The target is a rod shape-determining protein from Chloroflexota.

Target sequence: MFGKQIGIDLGTVNVIVCVRGKGVVLNEPSVVAYSISDESILAVGSEARAMLGRTPETIEVARPMRDGVIADFRITERMLQYFIRKLCSRLERRPEVMISVPVGVTSVESRAVRDAALQAGARIAYLVPEPLAAALGANHCCIGK

Starting binder: DDDEEKEEEKKIKEFLEFFLEEIVEQKIKQAGDKDDDDDDDIKELKKQIMKVVPKQIKQNLKQIKEQRK

Predicted structure:
């Protein structure tokens, strides 16, 4: 009845997007290609990773979340808005969004992430810590070395 | 009023359960794909993670209710 429910996991390795009723609709590397002059997002995920070493001086490819923190907060906000705007253009009503963020995110950064989601079209934005941080931390050396 | 508040909490809890289940499944798949054919390790990891999920849901629901204010 109300707007769609969308989950976004802002992981340091992958960004995962899921839509209630459909499941996971995106699981891509946390890599972004953006215009340096205005910080507009040009590509995210595998597409952005494929641009490594092949971009003109005006485009940068980066990983905005590294080492369990948000390393480039402005680019992270723009990446989040990029996903929400793309999903909003296909939805009949403004979505409710649930966002997981790395555990090291400050309260100021958390509020900014939530505000960015609302600005991009979310009707409501909920933030939770990245799921399984504690459990995966116990197995961290086995997973990603 | 109380009935409507309980319905809203139920919707939020279901949303959270959906989100956590989907993310858990994806991260377990990624862990399993990195290791060779060690099905028993993946099964044990999933079992341990599923034991923590109810507690995490309860904690996250409290956080979400505070964010609504």
């Amino acid at each position: 009845m109300f707007g769609k429910q969308i989950g976004i996991d802002l992981g340091t390795v992958n960004v995962i997007v899921c839509v209630r009723g459909k499941g996971v609709v995106l699981n891509e590397p946390s890599v972004v290609a953006y215009s340096i002059s205005d910080e507009s997002i040009l590509a995210v995920g595998s597409e952005a990773r494929a641009m490594l070493g092949r971009t003109p001086e005006t485009i940068e490819v980066a990983r905005p979340m590294r080492d369990g923190v948000i390393a480039d907060f402005r680019i992270t906000e723009r990446m989040l808005q990029y996903f929400i705007r793309k999903l909003c253009s296909r939805l009949e009503r403004r979505p409710e969004v649930m966002i997981s963020v790395p555990v090291g995110v400050t309260s100021v950064e958390s509020r900014a992430v939530r505000d960015a989601a609302l600005q991009a079209g979310a009707r409501i934005a909920y933030l939770v810590p990245e799921p399984l941080a504690a459990a995966l931390g116990a197995n961290h050396c086995c997973i990603g070395k | 009023d109380d009935d409507e508040e309980k319905e809203e909490e139920k919707k939020i809890k279901e949303f959270l359960e959906f989100f956590l289940e989907e993310i858990v499944e994806q991260k377990i798949k990624q862990a399993g794909d990195k290791d060779d054919d060690d099905d028993d390790d993946i099964k044990e990891l999933k079992k341990q993670i599923m034991k923590v999920v109810p507690k995490q849901i309860k904690q996250n629901l409290k956080q979400i209710k505070e964010q609504r204010k």

All structures and binding outcomes here are computed estimates, and none has been measured.

## Trial 1

The binder swaps are K11->E, F19->W, D35->A and Q67->E. F19 rests on target G7, I8, D9, C18, M98 and S100, and Q67 hydrogen-bonds to the target's L127 backbone. K11 makes glancing contact and D35 nothing lasting. Do these swaps sacrifice predicted binding strength?

Prediction: Yes, strength is sacrificed, so the starting design remains the current lead. W19 leaves target I8, D9 and C18 for V128 and P131, suggesting that its larger ring fits differently. E67 trades the backbone bond for a salt bridge with target R114. Either change could be costly.

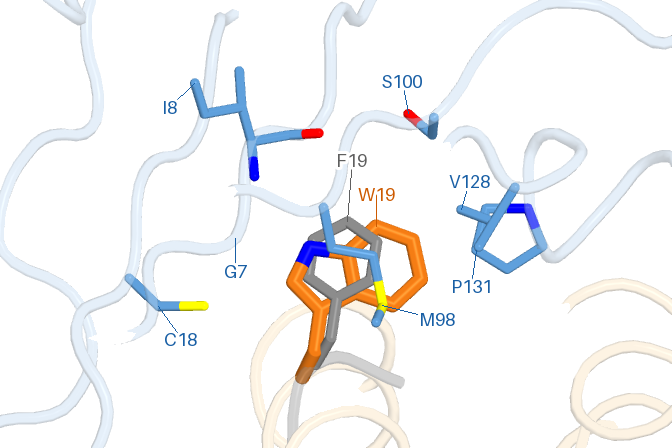
Binder swap F19->W near target G7, M98 and S100, with the old side chain gray, the new one orange and target residues blue. Only one of the repeated predictions is pictured each time, with dashes for its possible hydrogen bonds; the text goes by what most predictions agree on, which may be fewer bonds.

## Trial 2

Binder L20 lies against target P131, and R68 grazes Y126. Are L20->E and R68->A expected to harm or help the complex?

Prediction: Neither; they are roughly neutral and are not kept. E20 still meets P131, perhaps through its carbon stem, while A68 gives up an already marginal contact.

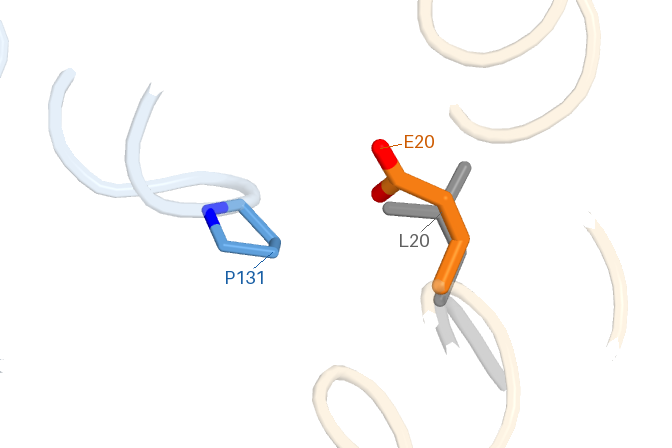
Binder swap L20->E beside target P131.

## Trial 3

Binder F15 covers target Q5, I6, E96, V97, M98 and Y126, while F19 occupies the neighboring patch around G7. Is the variant with F15->M and F19->H predicted to strengthen or weaken binding?

Prediction: It weakens binding and is dropped. M15 loses target I6. H19 hydrogen-bonds to target S100 but loses D9 and C18. A new polar bond probably cannot repay the nonpolar surface given up.

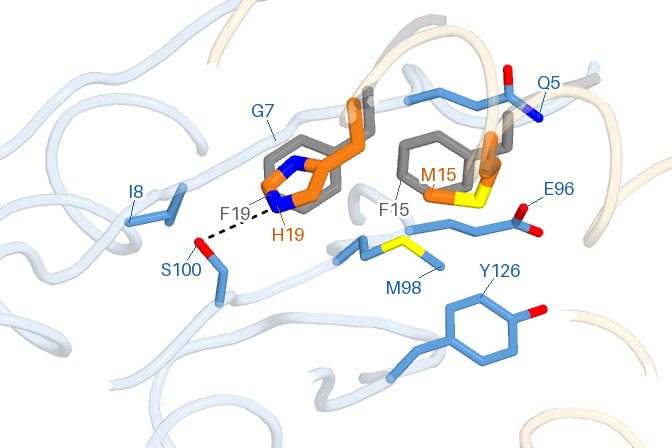
Binder swaps F19->H and F15->M near target Q5, G7, M98 and S100.

## Trial 4

Binder E14 forms a salt bridge with target R20, and F15 spreads across the strands carrying I6 and M98. Do E14->T and F15->V make the modelled binder stickier?

Prediction: No, it is less sticky, and the current lead stands. The binder cannot be placed reliably, so its new contacts are unknown. Valine may be too short to cover the surface that phenylalanine does.

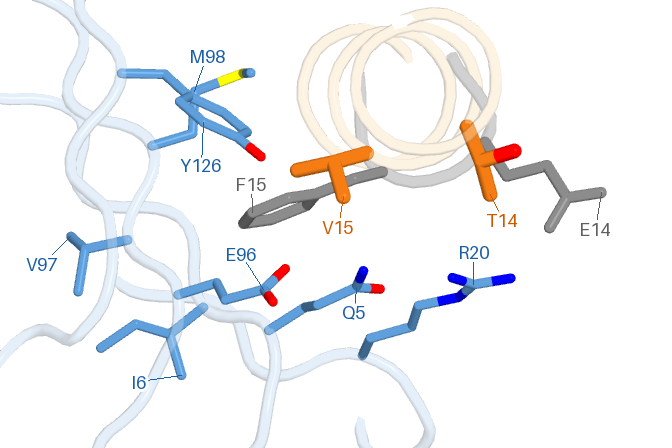
Binder swaps F15->V and E14->T near target I6, R20 and M98.

## Trial 5

Binder K11 brushes target F2, Q5 and R20, and L16 leans on M98. Do K11->M and L16->K cost predicted binding strength?

Prediction: Yes, a great deal, and both are discarded. Again no trustworthy bound arrangement emerges. Putting a charge against the greasy target M98 is a plausible cause, though the swap at 11 may contribute.

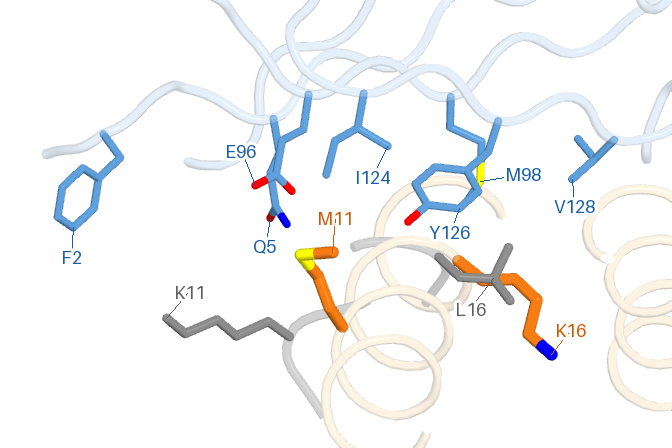
Binder swaps K11->M and L16->K near target F2, Q5 and M98.

## Trial 6

Binder K11 only skims the target around F2, and D35 has no lasting partner. Are K11->R and D35->Y expected to be harmful or helpful?

Prediction: Helpful, and this variant becomes the current lead. R11 lies against target F2 and forms a salt bridge with E96, despite the positive R123 nearby. Y35 finds no stable contact yet, so arginine's reach and broad charged tip are the likelier explanation.

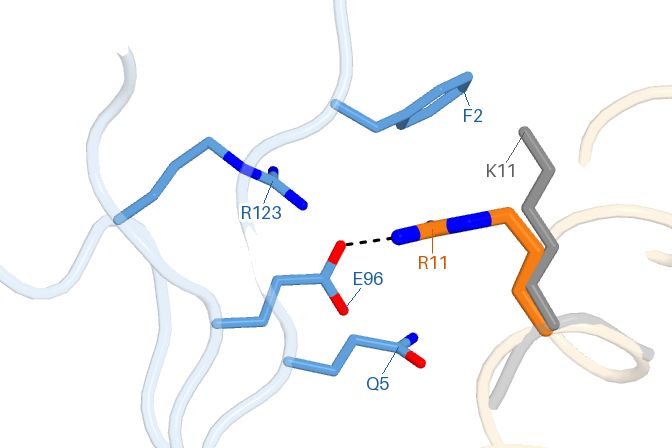
Binder swap K11->R among target F2, Q5, E96 and R123.

## Trial 7

Binder L16 and F19 both touch target M98, with F19 also reaching D9 and C18. Are L16->T and F19->Y predicted to strengthen or weaken binding?

Prediction: They weaken it and are left behind. T16 hardly reaches M98. Y19 hydrogen-bonds to target S100 and the backbone of I8 and S100, but leaves D9 and C18. As with histidine, added hydrogen bonds do not rescue the variant, which hints that this site prefers a plain nonpolar ring.

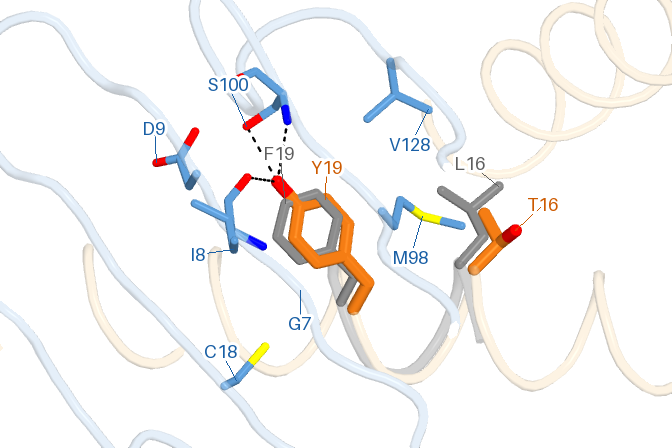
Binder swaps F19->Y and L16->T near target I8, M98 and S100.

## Trial 8

The swaps are E14->K, I23->L, N60->L and Q63->I. Binder E14 pairs with target R20, and I23 touches D9, I16 and P131. On the binder's second helix, N60 meets target V128 and Q63 meets P129. Is the result expected to be stickier?

Prediction: Yes, stickier, and all four swaps enter the current lead. L23 keeps the same partners, L60 adds target P129, and I63 stays on it. Nonpolar side chains probably suit this valine and proline surface better than amides do. K14 gives up the salt bridge, which therefore seems dispensable.

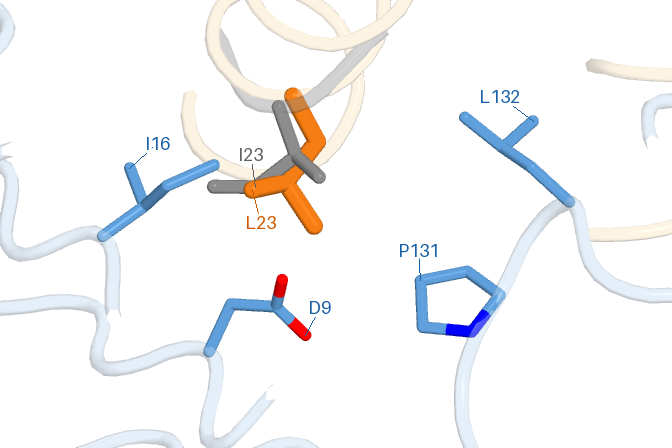
Binder swap I23->L among target D9, I16, P131 and L132.

## Trial 9

Binder L23 spans target D9, I16 and P131, while V53 lightly touches L132. Do L23->A and V53->E sacrifice predicted strength?

Prediction: Yes, heavily, so the current lead is unchanged. A23 retains only P131, and E53 has no consistent partner. Alanine likely leaves a gap, and glutamate may be unwelcome near the target's leucine.

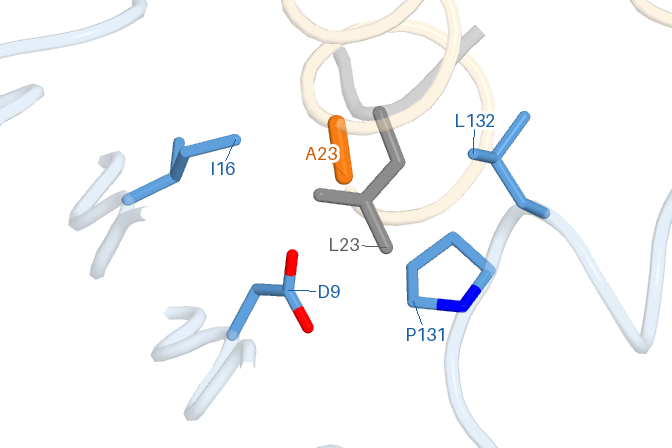
Binder swap L23->A among target D9, I16, P131 and L132.

## Trial 10

Binder D37 sits in a loop, free of lasting target contact, and I49 rests on target L132. Are D37->L and I49->V expected to harm or help?

Prediction: They help, and both join the current lead. V49 touches target L132 and L136, and L37 grazes I143. Binder Y35 now lies against target H140 and hydrogen-bonds to it, while binder E44 reaches I143. The smaller valine may let this end of the binder settle better, though neither swap is tested alone.

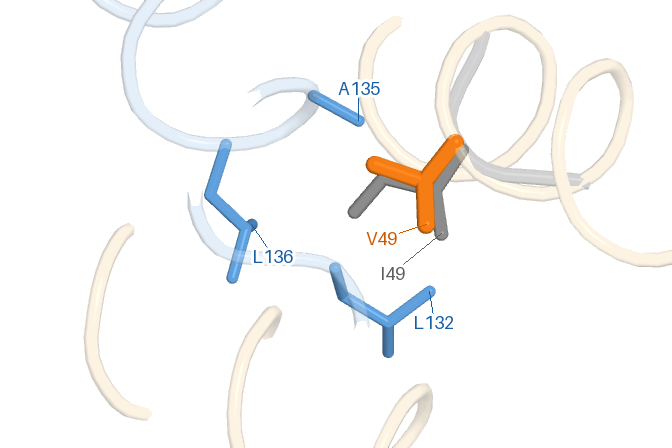
Binder swap I49->V beside target L132, A135 and L136.

## Trial 11

Binder L16 contacts target M98, and L45 sits against N139 and I143. Is the variant with L16->F and L45->I predicted to bind more strongly or more weakly?

Prediction: Far more weakly, and it is set aside. F16 still meets M98, but I45 loses its hold, and binder Y35 loses its hydrogen bond to target H140. Isoleucine branches closer to the backbone than leucine and may fit poorly here. The bulk of F16 could also matter.

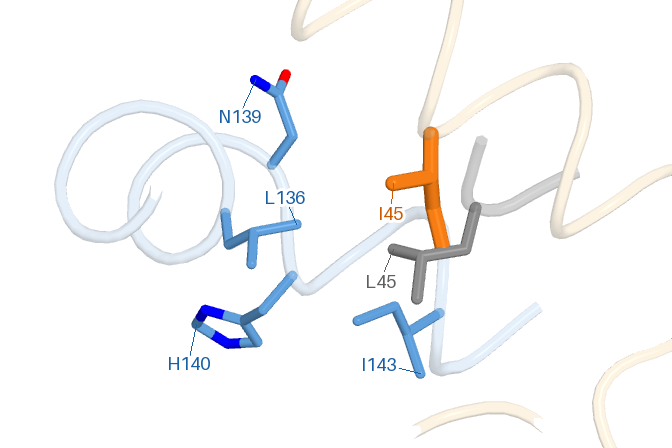
Binder swap L45->I near target L136, N139, H140 and I143.

## Trial 12

The swaps are F15->L, V49->I, L60->F and I63->R. Binder F15 covers the target patch around I6 and M98, V49 touches L132 and L136, L60 meets V128 and P129, and I63 meets P129. Do they make the modelled binder stickier?

Prediction: No, much less sticky, and none is kept. L15 holds only target Q5 and M98, and I49 exchanges L136 for A135. F60 leaves P129 for M98 and Y126, while R63 scarcely reaches P129. Thinner coverage of several nonpolar patches may add up.

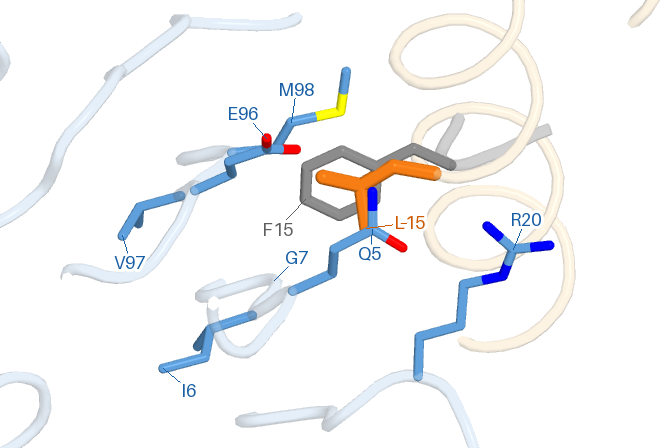
Binder swap F15->L near target Q5, I6, V97 and M98.

## Trial 13

Binder F18 lies along target C18, V19 and R20. Binder K27 forms a salt bridge with target D9 and touches L136. Do F18->W and K27->F sacrifice predicted strength?

Prediction: No, strength is preserved, and the current lead stays. W18 extends to target Q5, I6 and G7, while F27 keeps L136 without the salt bridge. Either both swaps matter little or their effects cancel.

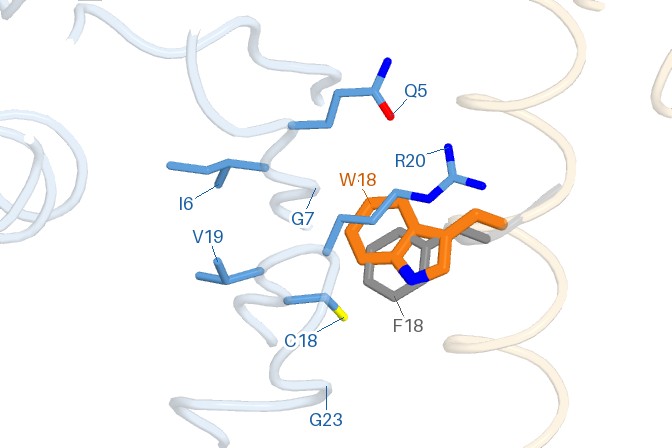
Binder swap F18->W near target Q5, G7, C18 and R20.

## Trial 14

Binder L37 brushes target I143. Binder Q67 touches target R114 and L127 and hydrogen-bonds to the latter's backbone. Are L37->F and Q67->H expected to be harmful or helpful?

Prediction: Harmful, so neither is carried forward. F37 gains firmer contact with target H140 and I143, but H67 only skims L127. Glutamine's flexible amide probably reaches that backbone in a way the ring cannot.

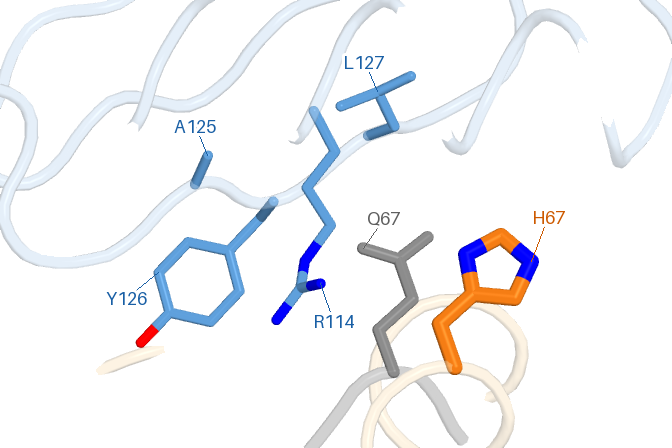
Binder swap Q67->H near target R114 and L127.

## Trial 15

The swaps are E8->R, L45->V, V49->W and Q67->E. Binder E8 grazes target Y126, L45 meets N139 and I143, V49 meets L132 and L136, and Q67 bonds to the L127 backbone. Are they predicted to strengthen or weaken binding?

Prediction: They weaken it and are dropped. R8 has no lasting partner, V45 shifts to target C142, and W49 lies on A135, L136 and N139. Binder Y35 loses target H140, possibly because tryptophan displaces this end. E67 again exchanges the backbone bond for a salt bridge with target R114.

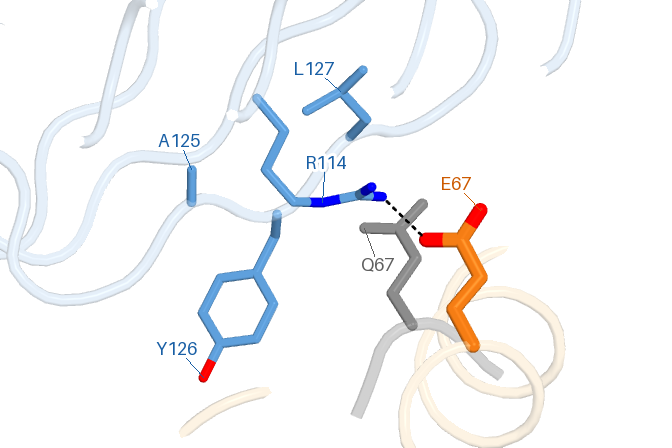
Binder swap Q67->E near target R114 and L127.

## Trial 16

Binder K10 has no regular partner, and F18 rests on target C18, V19 and R20. Are K10->R and F18->W expected to make the binder stickier?

Prediction: No, it is about equally sticky, and the current lead holds. R10 stays uninvolved, while W18 again adds target Q5, I6 and G7. Binder E22 loses target V24, which may offset the extra coverage.

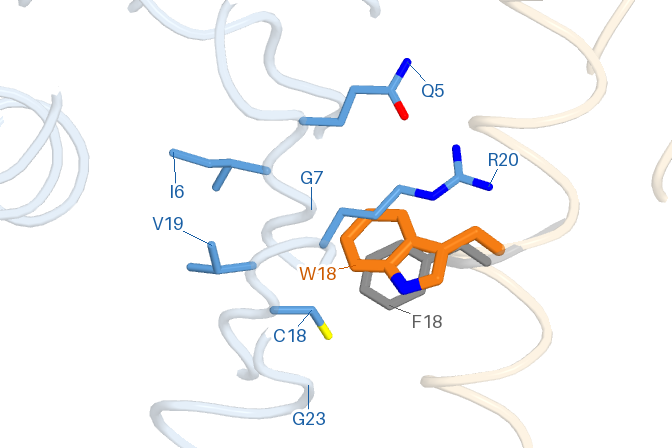
Binder swap F18->W beside target I6, C18, V19 and R20.

## Trial 17

Binder F18 touches target C18, V19 and R20, and I64 touches M98, Y126 and V128. Do F18->W and I64->A give up predicted strength?

Prediction: No, strength is preserved, though the swaps are not adopted. W18 spreads as before, and A64 keeps only target Y126. Since the other W18 variants are also neutral, the bulk of I64 appears to contribute little.

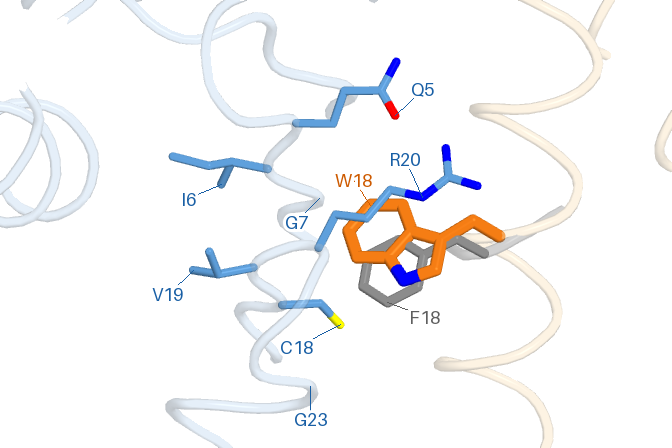
Binder swap F18->W near target Q5, I6, C18 and R20.

## What this target wants

The best design comes from trial 10 and is predicted to bind far better than the start, with a confidently modelled interface. It carries K11->R, E14->K, I23->L, D35->Y, D37->L, I49->V, N60->L and Q63->I.

Final binder: DDDEEKEEEKRIKKFLEFFLEELVEQKIKQAGDKYDLDDDDIKELKKQVMKVVPKQIKQLLKIIKEQRK

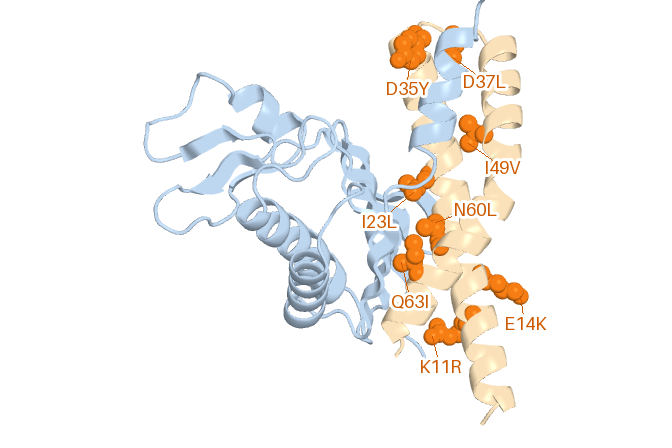
The final complex, with the target pale blue, the binder pale orange and side chains that differ from the start as orange spheres.

Swaps were always made in groups, so preferences at single positions are inferences. On the binder's first helix, the predictions favor phenylalanine at 15 and 19 over the target's strands, leucine at 16 against M98, and leucine at 23 between I16 and P131. On the second helix, they favor leucine at 45 and a compact valine at 49 along the target's L132 to I143 stretch, plus nonpolar residues at 60 and 63 over V128 and P129.

The favored polar contacts are binder R11 with target E96, Y35 with H140, and Q67 with the L127 backbone. Binder positions 10, 20, 27, 64 and 68 appear tolerant of the swaps tried, and 18 accepts phenylalanine or tryptophan.

The predictions argue against shrinking binder residues 15 or 23, placing polar or bulky groups at 16 or 19, using isoleucine or valine at 45, enlarging 49, and giving up the backbone hydrogen bond at 67.